# Designing a nanobody against a nucleotidyltransferase family protein

The target is a nucleotidyltransferase family protein from Actinomycetes.

Target sequence: MRPSVLLRARRDEVLAALARIGAKDPWVFGSVARGEDDPGSDLDLLVTFPPDADIVTLLTLEEELAKILTVPVDVVSSGSSGRVLDRARAEAVPL

Starting nanobody, numbered sequentially: QVQLVESGGGLVQPGRSLRLSCAASGYDFSEKGFAWYRQAPGKQRELVASISFIGITEYADSVKGRFTISRDNGKNTVYLQMNSLKPEDTAVYYCNVKNRNYWGQGTQVTVSS

The predicted pose of the binder on its target:
């Protein structure tokens, strides 16, 4: 099943998981944001983490979301910088 | 099914450097995020560094500023450059695809005088 369909079906569970760790402002980017996802696609999220979040927080969230959605999830912090993040922001749509 | 082969470990003196490699096969490397983990004797496996499919990196506080994760999509390889090595970095190092539970044999890094 496409990640876009699974995300729509489980949106409230995803938002609850973000809220539990204090993460905010979720945006979707990549193939899902472009409407080009297929069953093999990952879900790509841009998320604002609280200041005390670390790498463990990020990967734990990815694992939790992957369980909820039954697809791989790659989470990128909005606090990151660089041209790669600028491209992700350009295509991002609100969750 | 993905296969991941770690290499580049060895015995080095404190303050020296090593570069670990993780060769991936069996699926579309360029669309996956990767992470390096390590496990010291008697301790739980811990996350060291991660890299997203678009190249964004994150590091554990214990290695930040000393270790650099990178990827070469043309070679289907993930690297861990480990500088200023300390005895505390002694562990078996594993790479993995993020959100996957595929563990190989790893590569041993020993930092000792």
């Amino acid at each position: 099943m496409r990640p876009s369909v699974l995300l729509r079906a489980r949106r409230d569970e995803v938002l609850a998981a973000l809220a539990r760790i204090g993460a905010k402002d979720p945006w979707v980017f990549g193939s899902v944001a472009r409407g080009e996802d297929d069953p093999g696609s990952d879900l790509d999220l841009l998320v604002t983490f609280p200041p005390d979040a670390d790498i463990v927080t990020l990967l734990t969230l990815e694992e939790e979301l992957a369980k909820i959605l039954t697809v791989p999830v790659d989470v990128v912090s909005s606090g990151s910088s660089g041209r790669v993040l600028d491209r992700a922001r350009a295509e991002a749509v609100p969750l | 099914q993905v296969q991941l082969v770690e290499s580049g470990g060895g015995l080095v003196q404190p303050g020296r450097s090593l570069r670990l490699s993780c060769a991936a096969s069996g699926y579309d490397f360029s669309e996956k995020g990767f992470a390096w983990y390590r496990q010291a004797p008697g301790k739980q496996r811990e996350l060291v560094a991660s890299i997203s499919f678009i190249g964004i990196t994150e590091y554990a506080d214990s290695v930040k500023g000393r270790f650099t994760i990178s990827r070469d999509n043309g070679k289907n390889t993930v690297y861990l450059q480990m500088n200023s090595l300390k005895p505390e970095d002694t562990a078996v190092y594993y790479c993995n695809v993020k959100n996957r539970n595929y563990w190989g044999q790893g590569t041993q890094v020993t930092v000792s005088s």

Every structure and binding outcome here is predicted, and none is measured.

## Step 1: Tyrosine in place of Ser50 and Phe53

Tyrosines replace Ser50 and Phe53 in the binder's CDR2. The starting design, our baseline, has no reliably predicted binding position, so neither residue has known contacts. The likely effect of the pair is that predicted binding gets weaker. The variant cannot be placed either, leaving no structural explanation, and both swaps are dropped.

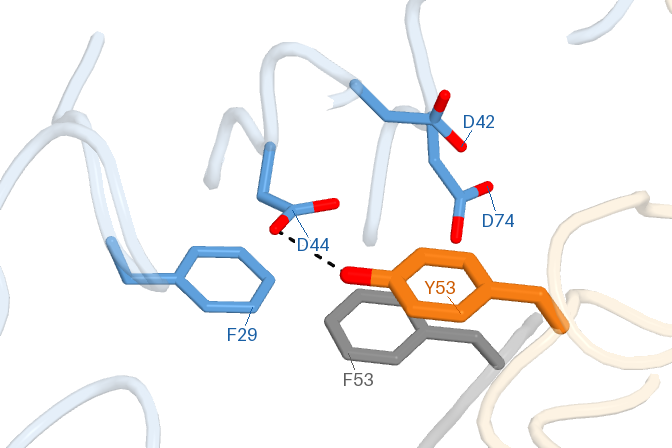
Tyrosine (orange) in place of Phe53 (gray), with target Phe29, Asp42, Asp44 and Asp74 (blue). The close-ups each come from a single predicted structure, whose polar contacts are dashed; only those that persist from model to model count as bonds in the text.

## Step 2: Valine in place of Ile56

Consider valine in place of Ile56, another CDR2 residue whose contacts are unknown. Relative to the baseline, predicted affinity is raised. The binder now settles into a defined position, with Val56 against target Val76, Val84 and Leu85. Valine is one carbon smaller than isoleucine and may fit this hydrophobic patch more easily. This becomes the baseline.

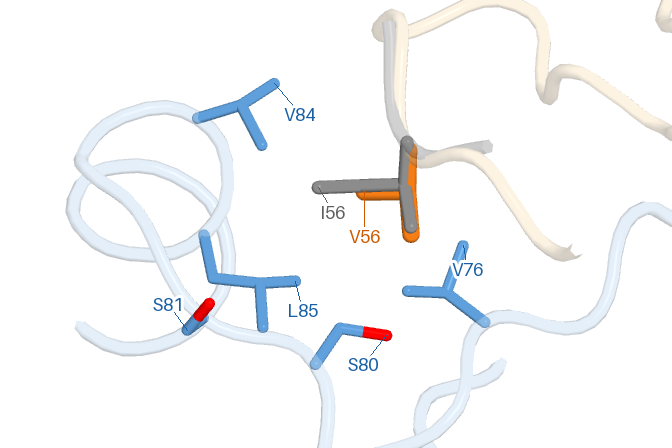
Valine in place of Ile56, with target Val76, Ser80, Val84 and Leu85.

## Step 3: Histidine in place of Asn99

In CDR3, Asn99 rests on target Pro72 and hydrogen-bonds to the backbone of target Val73. When histidine is introduced, the modelled complex is tighter. His99 lies against target Leu59, Glu62 and Glu63, hydrogen-bonding to both glutamates. A ring that offers both packing surface and hydrogen-bond donors plausibly suits this acidic stretch. The swap stays.

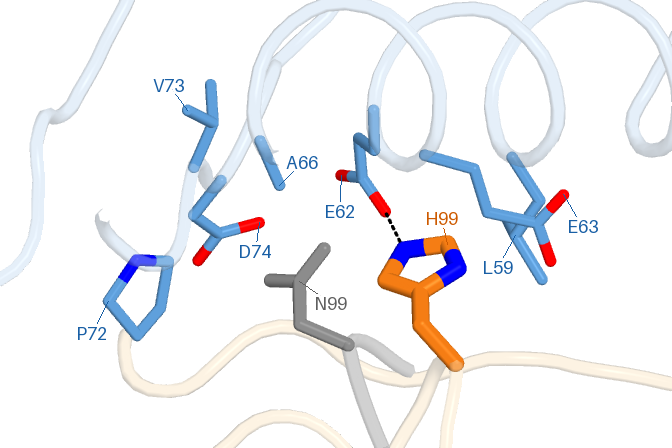
Histidine in place of Asn99, with target Leu59, Glu62, Glu63, Pro72 and Val73.

## Step 4: Glutamate in place of Ile54

Ile54 in CDR2 sits against target Phe29 and Val84. If glutamate is tested here, its predicted binding should come out far behind the baseline. The binder no longer has a dependable placement, probably because a carboxylate is costly to bury against nonpolar side chains. Isoleucine remains.

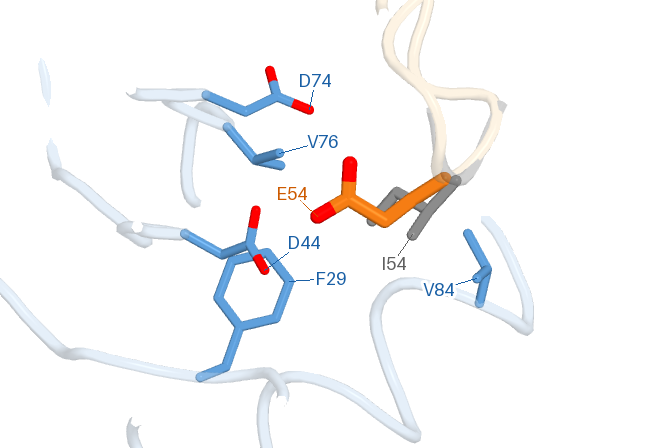
Glutamate in place of Ile54, laid onto the earlier design's pose, with target Phe29, Val76 and Val84.

## Step 5: Glutamate in place of Phe53, threonine in place of Ile54

Glutamate replaces Phe53, which touches target Asp44 and Asp74, while threonine replaces Ile54 beside target Phe29 and Val84. Versus the baseline, this variant is predicted to be much the weaker binder. No trustworthy complex emerges. Charge repulsion and lost hydrophobic packing are both plausible, but this step cannot separate them. Neither swap is kept.

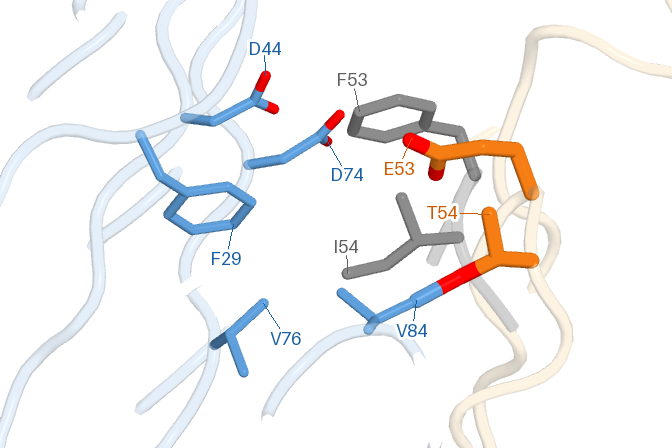
Glutamate and threonine in place of Phe53 and Ile54, with target Phe29, Asp44, Asp74 and Val84.

## Step 6: Phenylalanine in place of Val56

Binder Val56 currently contacts target Val76 and Val84. As long as phenylalanine takes its place, the binder is expected to underperform the baseline. The ring keeps both partners and reaches target Ser77 and Ser80, while binder Ser52 gains a hydrogen bond to target Asp74. Extra contacts need not mean a better fit: valine outranks both isoleucine and phenylalanine, which suggests that room is limited. Valine stays.

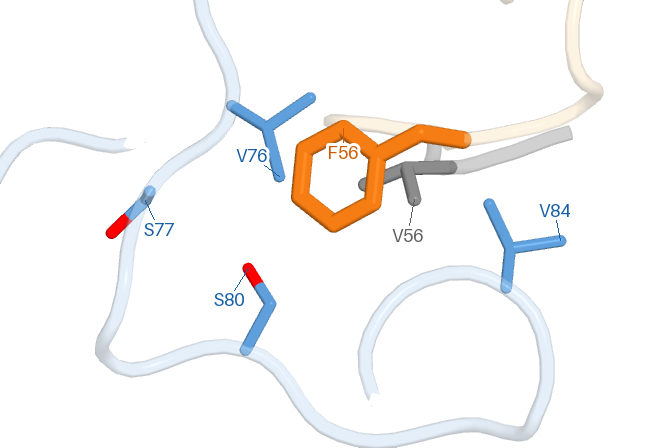
Phenylalanine in place of Val56, with target Val76, Ser77, Ser80 and Val84.

## Step 7: Arginine in place of Lys98

Lys98 in CDR3 touches target Leu59 and forms salt bridges with target Glu62 and Asp74. The likely effect of arginine here is that modelled binding gets weaker. The binder's placement becomes uncertain even though the charge is preserved. Perhaps the broad guanidinium group fits between the acids less well than lysine's compact amine. Lysine is retained.

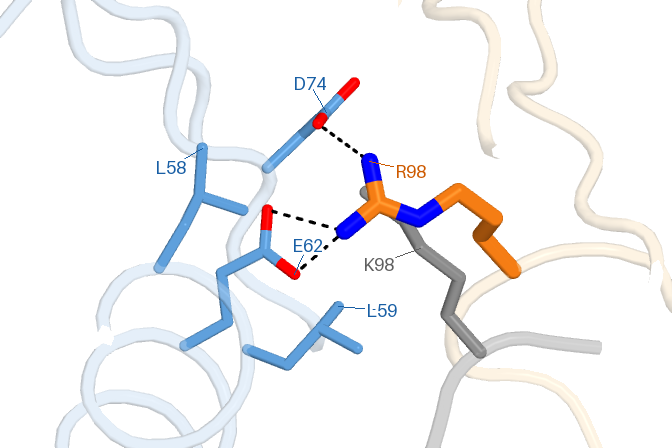
Arginine in place of Lys98, with target Leu59, Glu62 and Asp74.

## Step 8: Methionine in place of Glu58

Consider methionine in place of Glu58, a CDR2 residue lying against Ile55 and Leu58 on a target helix. Predicted affinity is neither appreciably raised nor lowered. Met58 keeps those contacts and adds target Asp54. Elsewhere, binder Phe53 reaches target Phe29 and binder Ile54 reaches target Val76, while binder Leu47 leaves target Val56. Side-chain length may matter more here than charge. The baseline keeps glutamate.

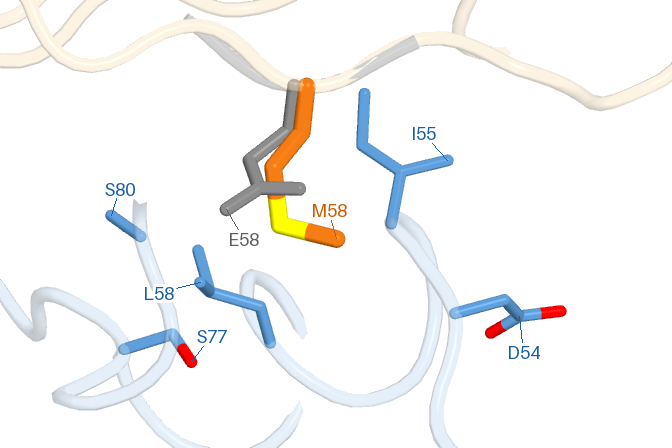
Methionine in place of Glu58, with target Asp54, Ile55 and Leu58.

## Step 9: Serine in place of Gly33

Gly33 in CDR1 makes no consistent contact with the target. When serine is introduced, the predicted complex is tighter. Its hydroxyl hydrogen-bonds to target Asp74, a likely source of the gain. Binder Lys98 loses touch with target Leu59, and the shifts around binder Leu47, Phe53 and Ile54 from step 8 recur, though they brought no clear benefit there. Ser33 joins the baseline.

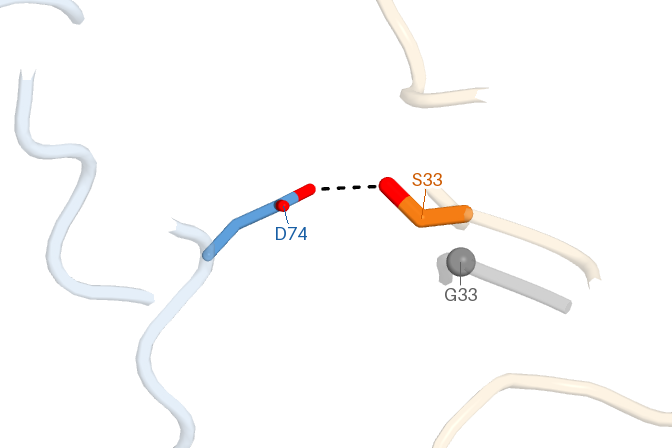
Serine in place of Gly33, with target Asp74.

## Step 10: Tyrosine in place of Ser52

Ser52 in CDR2 only grazes target Val76. If tyrosine is tested, it is expected to come out behind the baseline. Tyr52 spreads over target Asp74, Val75 and Val76, hydrogen-bonding to target Glu62 and the Val75 backbone. However, binder His99 loses target Leu59, and framework Asp61 comes close to the like-charged target Asp54. Those costs may outweigh the new contacts. The swap is not adopted.

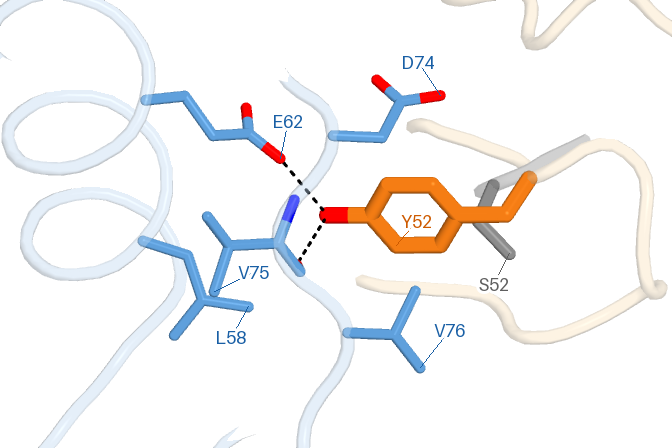
Tyrosine in place of Ser52, with target Glu62, Asp74, Val75 and Val76.

## Step 11: Aspartate in place of Lys98

Binder Lys98 still bridges target Glu62 and Asp74. Versus the baseline, the aspartate variant is predicted to be a far weaker binder. It cannot be positioned with any certainty. Reversing the charge presumably turns attraction into repulsion, and together with step 7 this suggests that both charge and shape matter. Lysine stays.

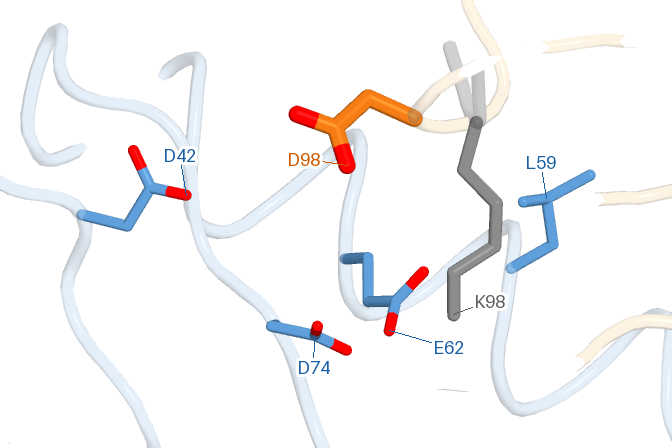
Aspartate in place of Lys98, laid onto the earlier design's pose, with target Glu62 and Asp74.

## Step 12: Aspartate in place of Glu58

Binder Glu58 leans on target Ile55 and Leu58. With aspartate included instead, the binder is predicted to underperform the baseline. Asp58 reaches only target Ile55. The charge is unchanged and the long, neutral methionine is tolerated, so the shorter reach is the likely problem. Glutamate is kept.

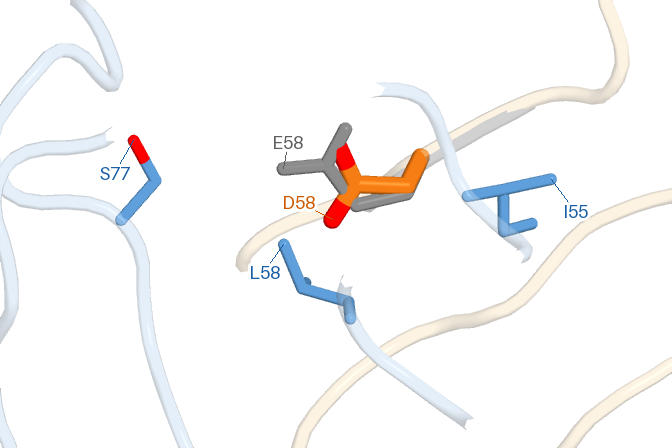
Aspartate in place of Glu58, with target Ile55, Leu58 and Ser77.

## Step 13: Aspartate in place of Glu31

Glu31 in CDR1 just brushes target Asp42. The likely effect of aspartate is that predicted binding stays about the same. Asp31 makes the same marginal contact, so the length of the acid seems to matter little here. The baseline is unchanged.

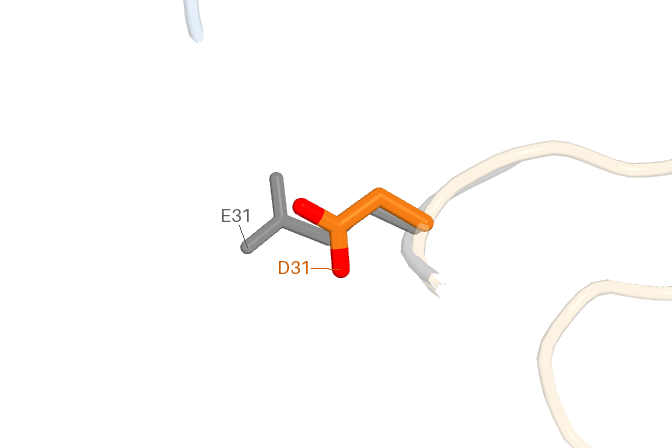
Aspartate in place of Glu31, with no target residue near enough to draw.

## Step 14: Methionine in place of Glu31

Consider methionine in place of that same Glu31, at the fringe of target Asp42. Relative to the baseline, computed affinity is sharply lowered. The binder loses its well-defined placement, which so faint a contact does not explain. The swap is discarded.

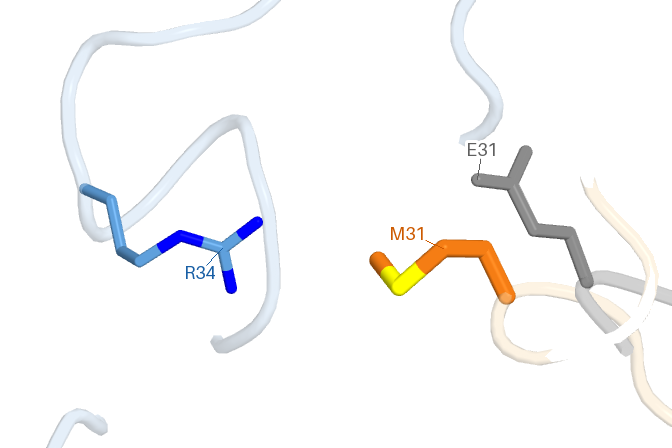
Methionine in place of Glu31, with target Arg34.

## Step 15: Lysine in place of Phe53

Binder Phe53 lies against target Phe29, Asp44 and Asp74. When lysine is introduced, the modelled complex is tighter. Lys53 trades the ring's packing for a salt bridge with target Asp44, and binder Ile54 loses contact with target Val76. A positive charge probably complements this acidic patch better than an aromatic ring does. Lys53 is carried forward.

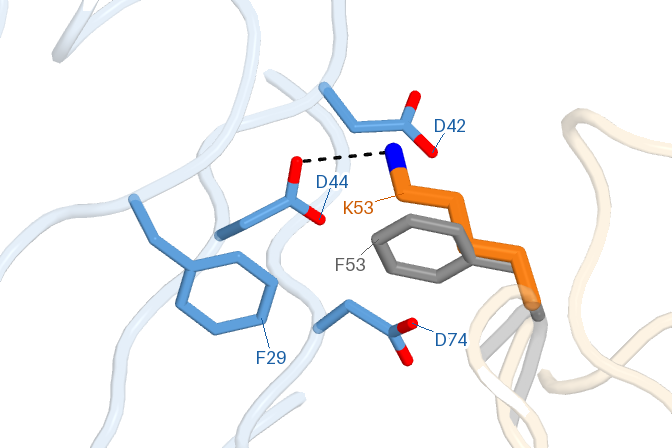
Lysine in place of Phe53, with target Phe29, Asp42, Asp44 and Asp74.

## Step 16: Serine in place of Ile54

Binder Ile54 now rests on target Phe29 alone. If serine is tested, its predicted binding should fall far behind the baseline. Ser54 loses that contact and only skims target Asp74 and Val84. As with glutamate in step 4, the result points to a need for hydrophobic bulk. Isoleucine stays.

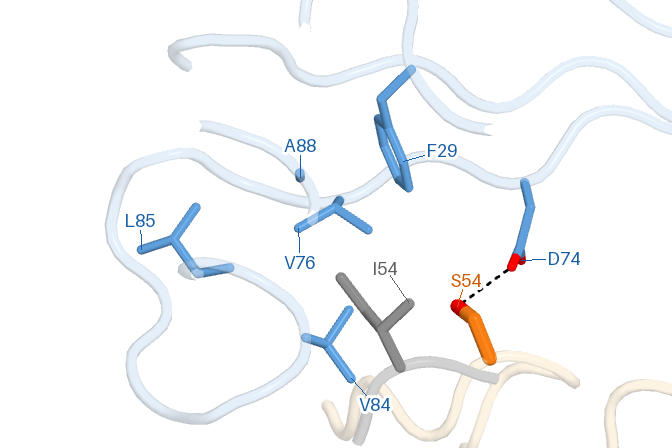
Serine in place of Ile54, with target Phe29, Asp74, Val76 and Val84.

## Step 17: Tyrosine in place of Ser52, alongside Lys53

In the baseline carrying Lys53, binder Ser52 lightly touches target Asp74 and Val76. With tyrosine included, the binder is expected to track the baseline closely. Tyr52 makes the same contacts as in step 10, while binder His99 loses its hydrogen bond to target Glu63. No new approach of binder Asp61 to target Asp54 appears, but the contacts alone do not settle why the swap is now tolerated. The baseline keeps serine.

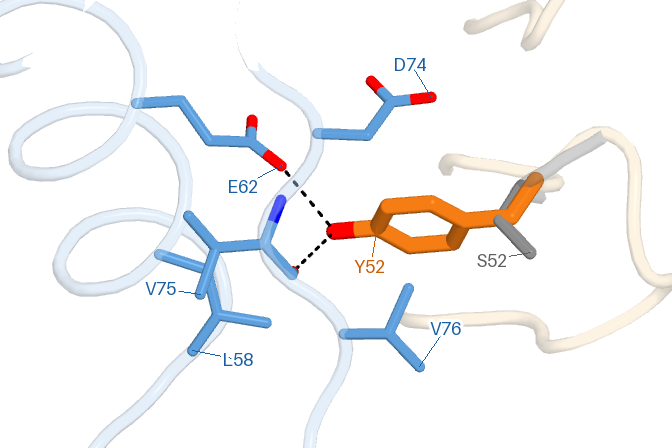
Tyrosine in place of Ser52, with target Leu58, Glu62, Asp74, Val75 and Val76.

## Step 18: Tyrosine in place of Ser52, methionine in place of Tyr59

Tyrosine again replaces Ser52, which skims target Asp74 and Val76, and methionine replaces CDR2 Tyr59, which hardly reaches target Ile55. Versus the baseline, this variant is predicted to be the stronger binder.

Tyr52 repeats its earlier contacts, and Met59 stays marginal. Binder His99 gives up target Leu59 and its hydrogen bond to target Glu62, gaining target Pro72 and a hydrogen bond to the Val73 backbone. Binder Lys98 loses its salt bridge to target Asp74, and binder Asp61 again nears target Asp54, so that repulsion is not decisive by itself.

Since tyrosine alone is neutral on this baseline, methionine appears to help in its company, perhaps by letting the interface settle differently. Its own contacts do not explain the gain, and it is untested alone. Both swaps are kept.

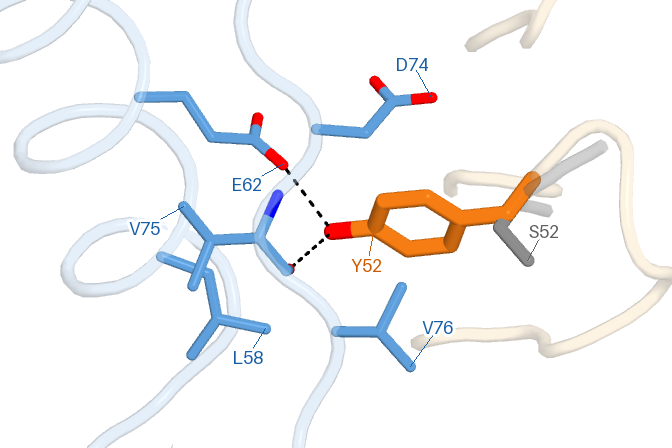
Tyrosine in place of Ser52 in the double swap, with target Glu62, Asp74, Val75 and Val76.

## The resulting design and what the target wants

The best design overall comes from step 18 and is predicted to bind far better than the start, with a confidently modelled interface. It carries Ser33, Tyr52, Lys53, Val56, Met59 and His99.

Final sequence: QVQLVESGGGLVQPGRSLRLSCAASGYDFSEKSFAWYRQAPGKQRELVASIYKIGVTEMADSVKGRFTISRDNGKNTVYLQMNSLKPEDTAVYYCNVKHRNYWGQGTQVTVSS

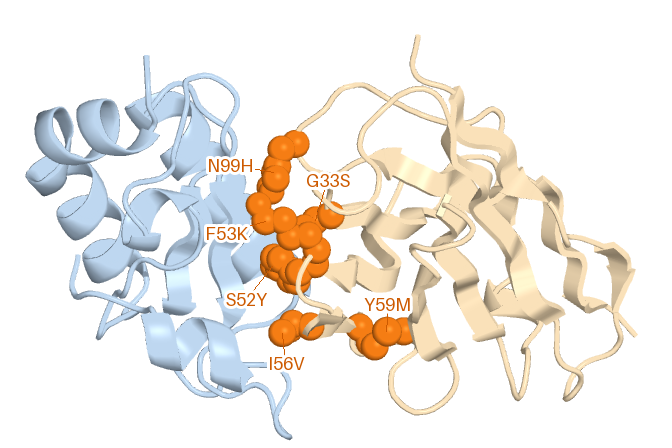
The whole final complex, with the target pale blue, the binder pale orange and side chains that differ from the start as orange spheres.

The predictions favor positive charges and hydrogen-bond donors facing the target's acids. In the final model, binder Lys53 pairs with target Asp42 and Asp44, binder Lys98 with target Glu62, and binder Arg100, which is never varied, with target Asp42. Binder Ser33 and His99 both hydrogen-bond to target Asp74, and His99 also holds the backbone of target Val73.

They also favor well-sized side chains on the nonpolar patches. Binder position 54 wants hydrophobic bulk, such as isoleucine, against target Phe29. Position 56 does best with a compact valine against target Val76, Val84 and Leu85. Position 58 needs enough length to reach target Ile55 and Leu58, while framework Leu47 covers target Ile55 and Leu59. Tyrosine at binder position 52 lies along the target strand from Asp74 to Val76, but comes out ahead only when paired with Met59.

On the binder, the predictions argue against polar or charged residues at 54, larger ones at 56, a shorter one at 58, and arginine or especially aspartate at 98. They also favor keeping an acid rather than methionine at 31, even though that position hardly meets the target.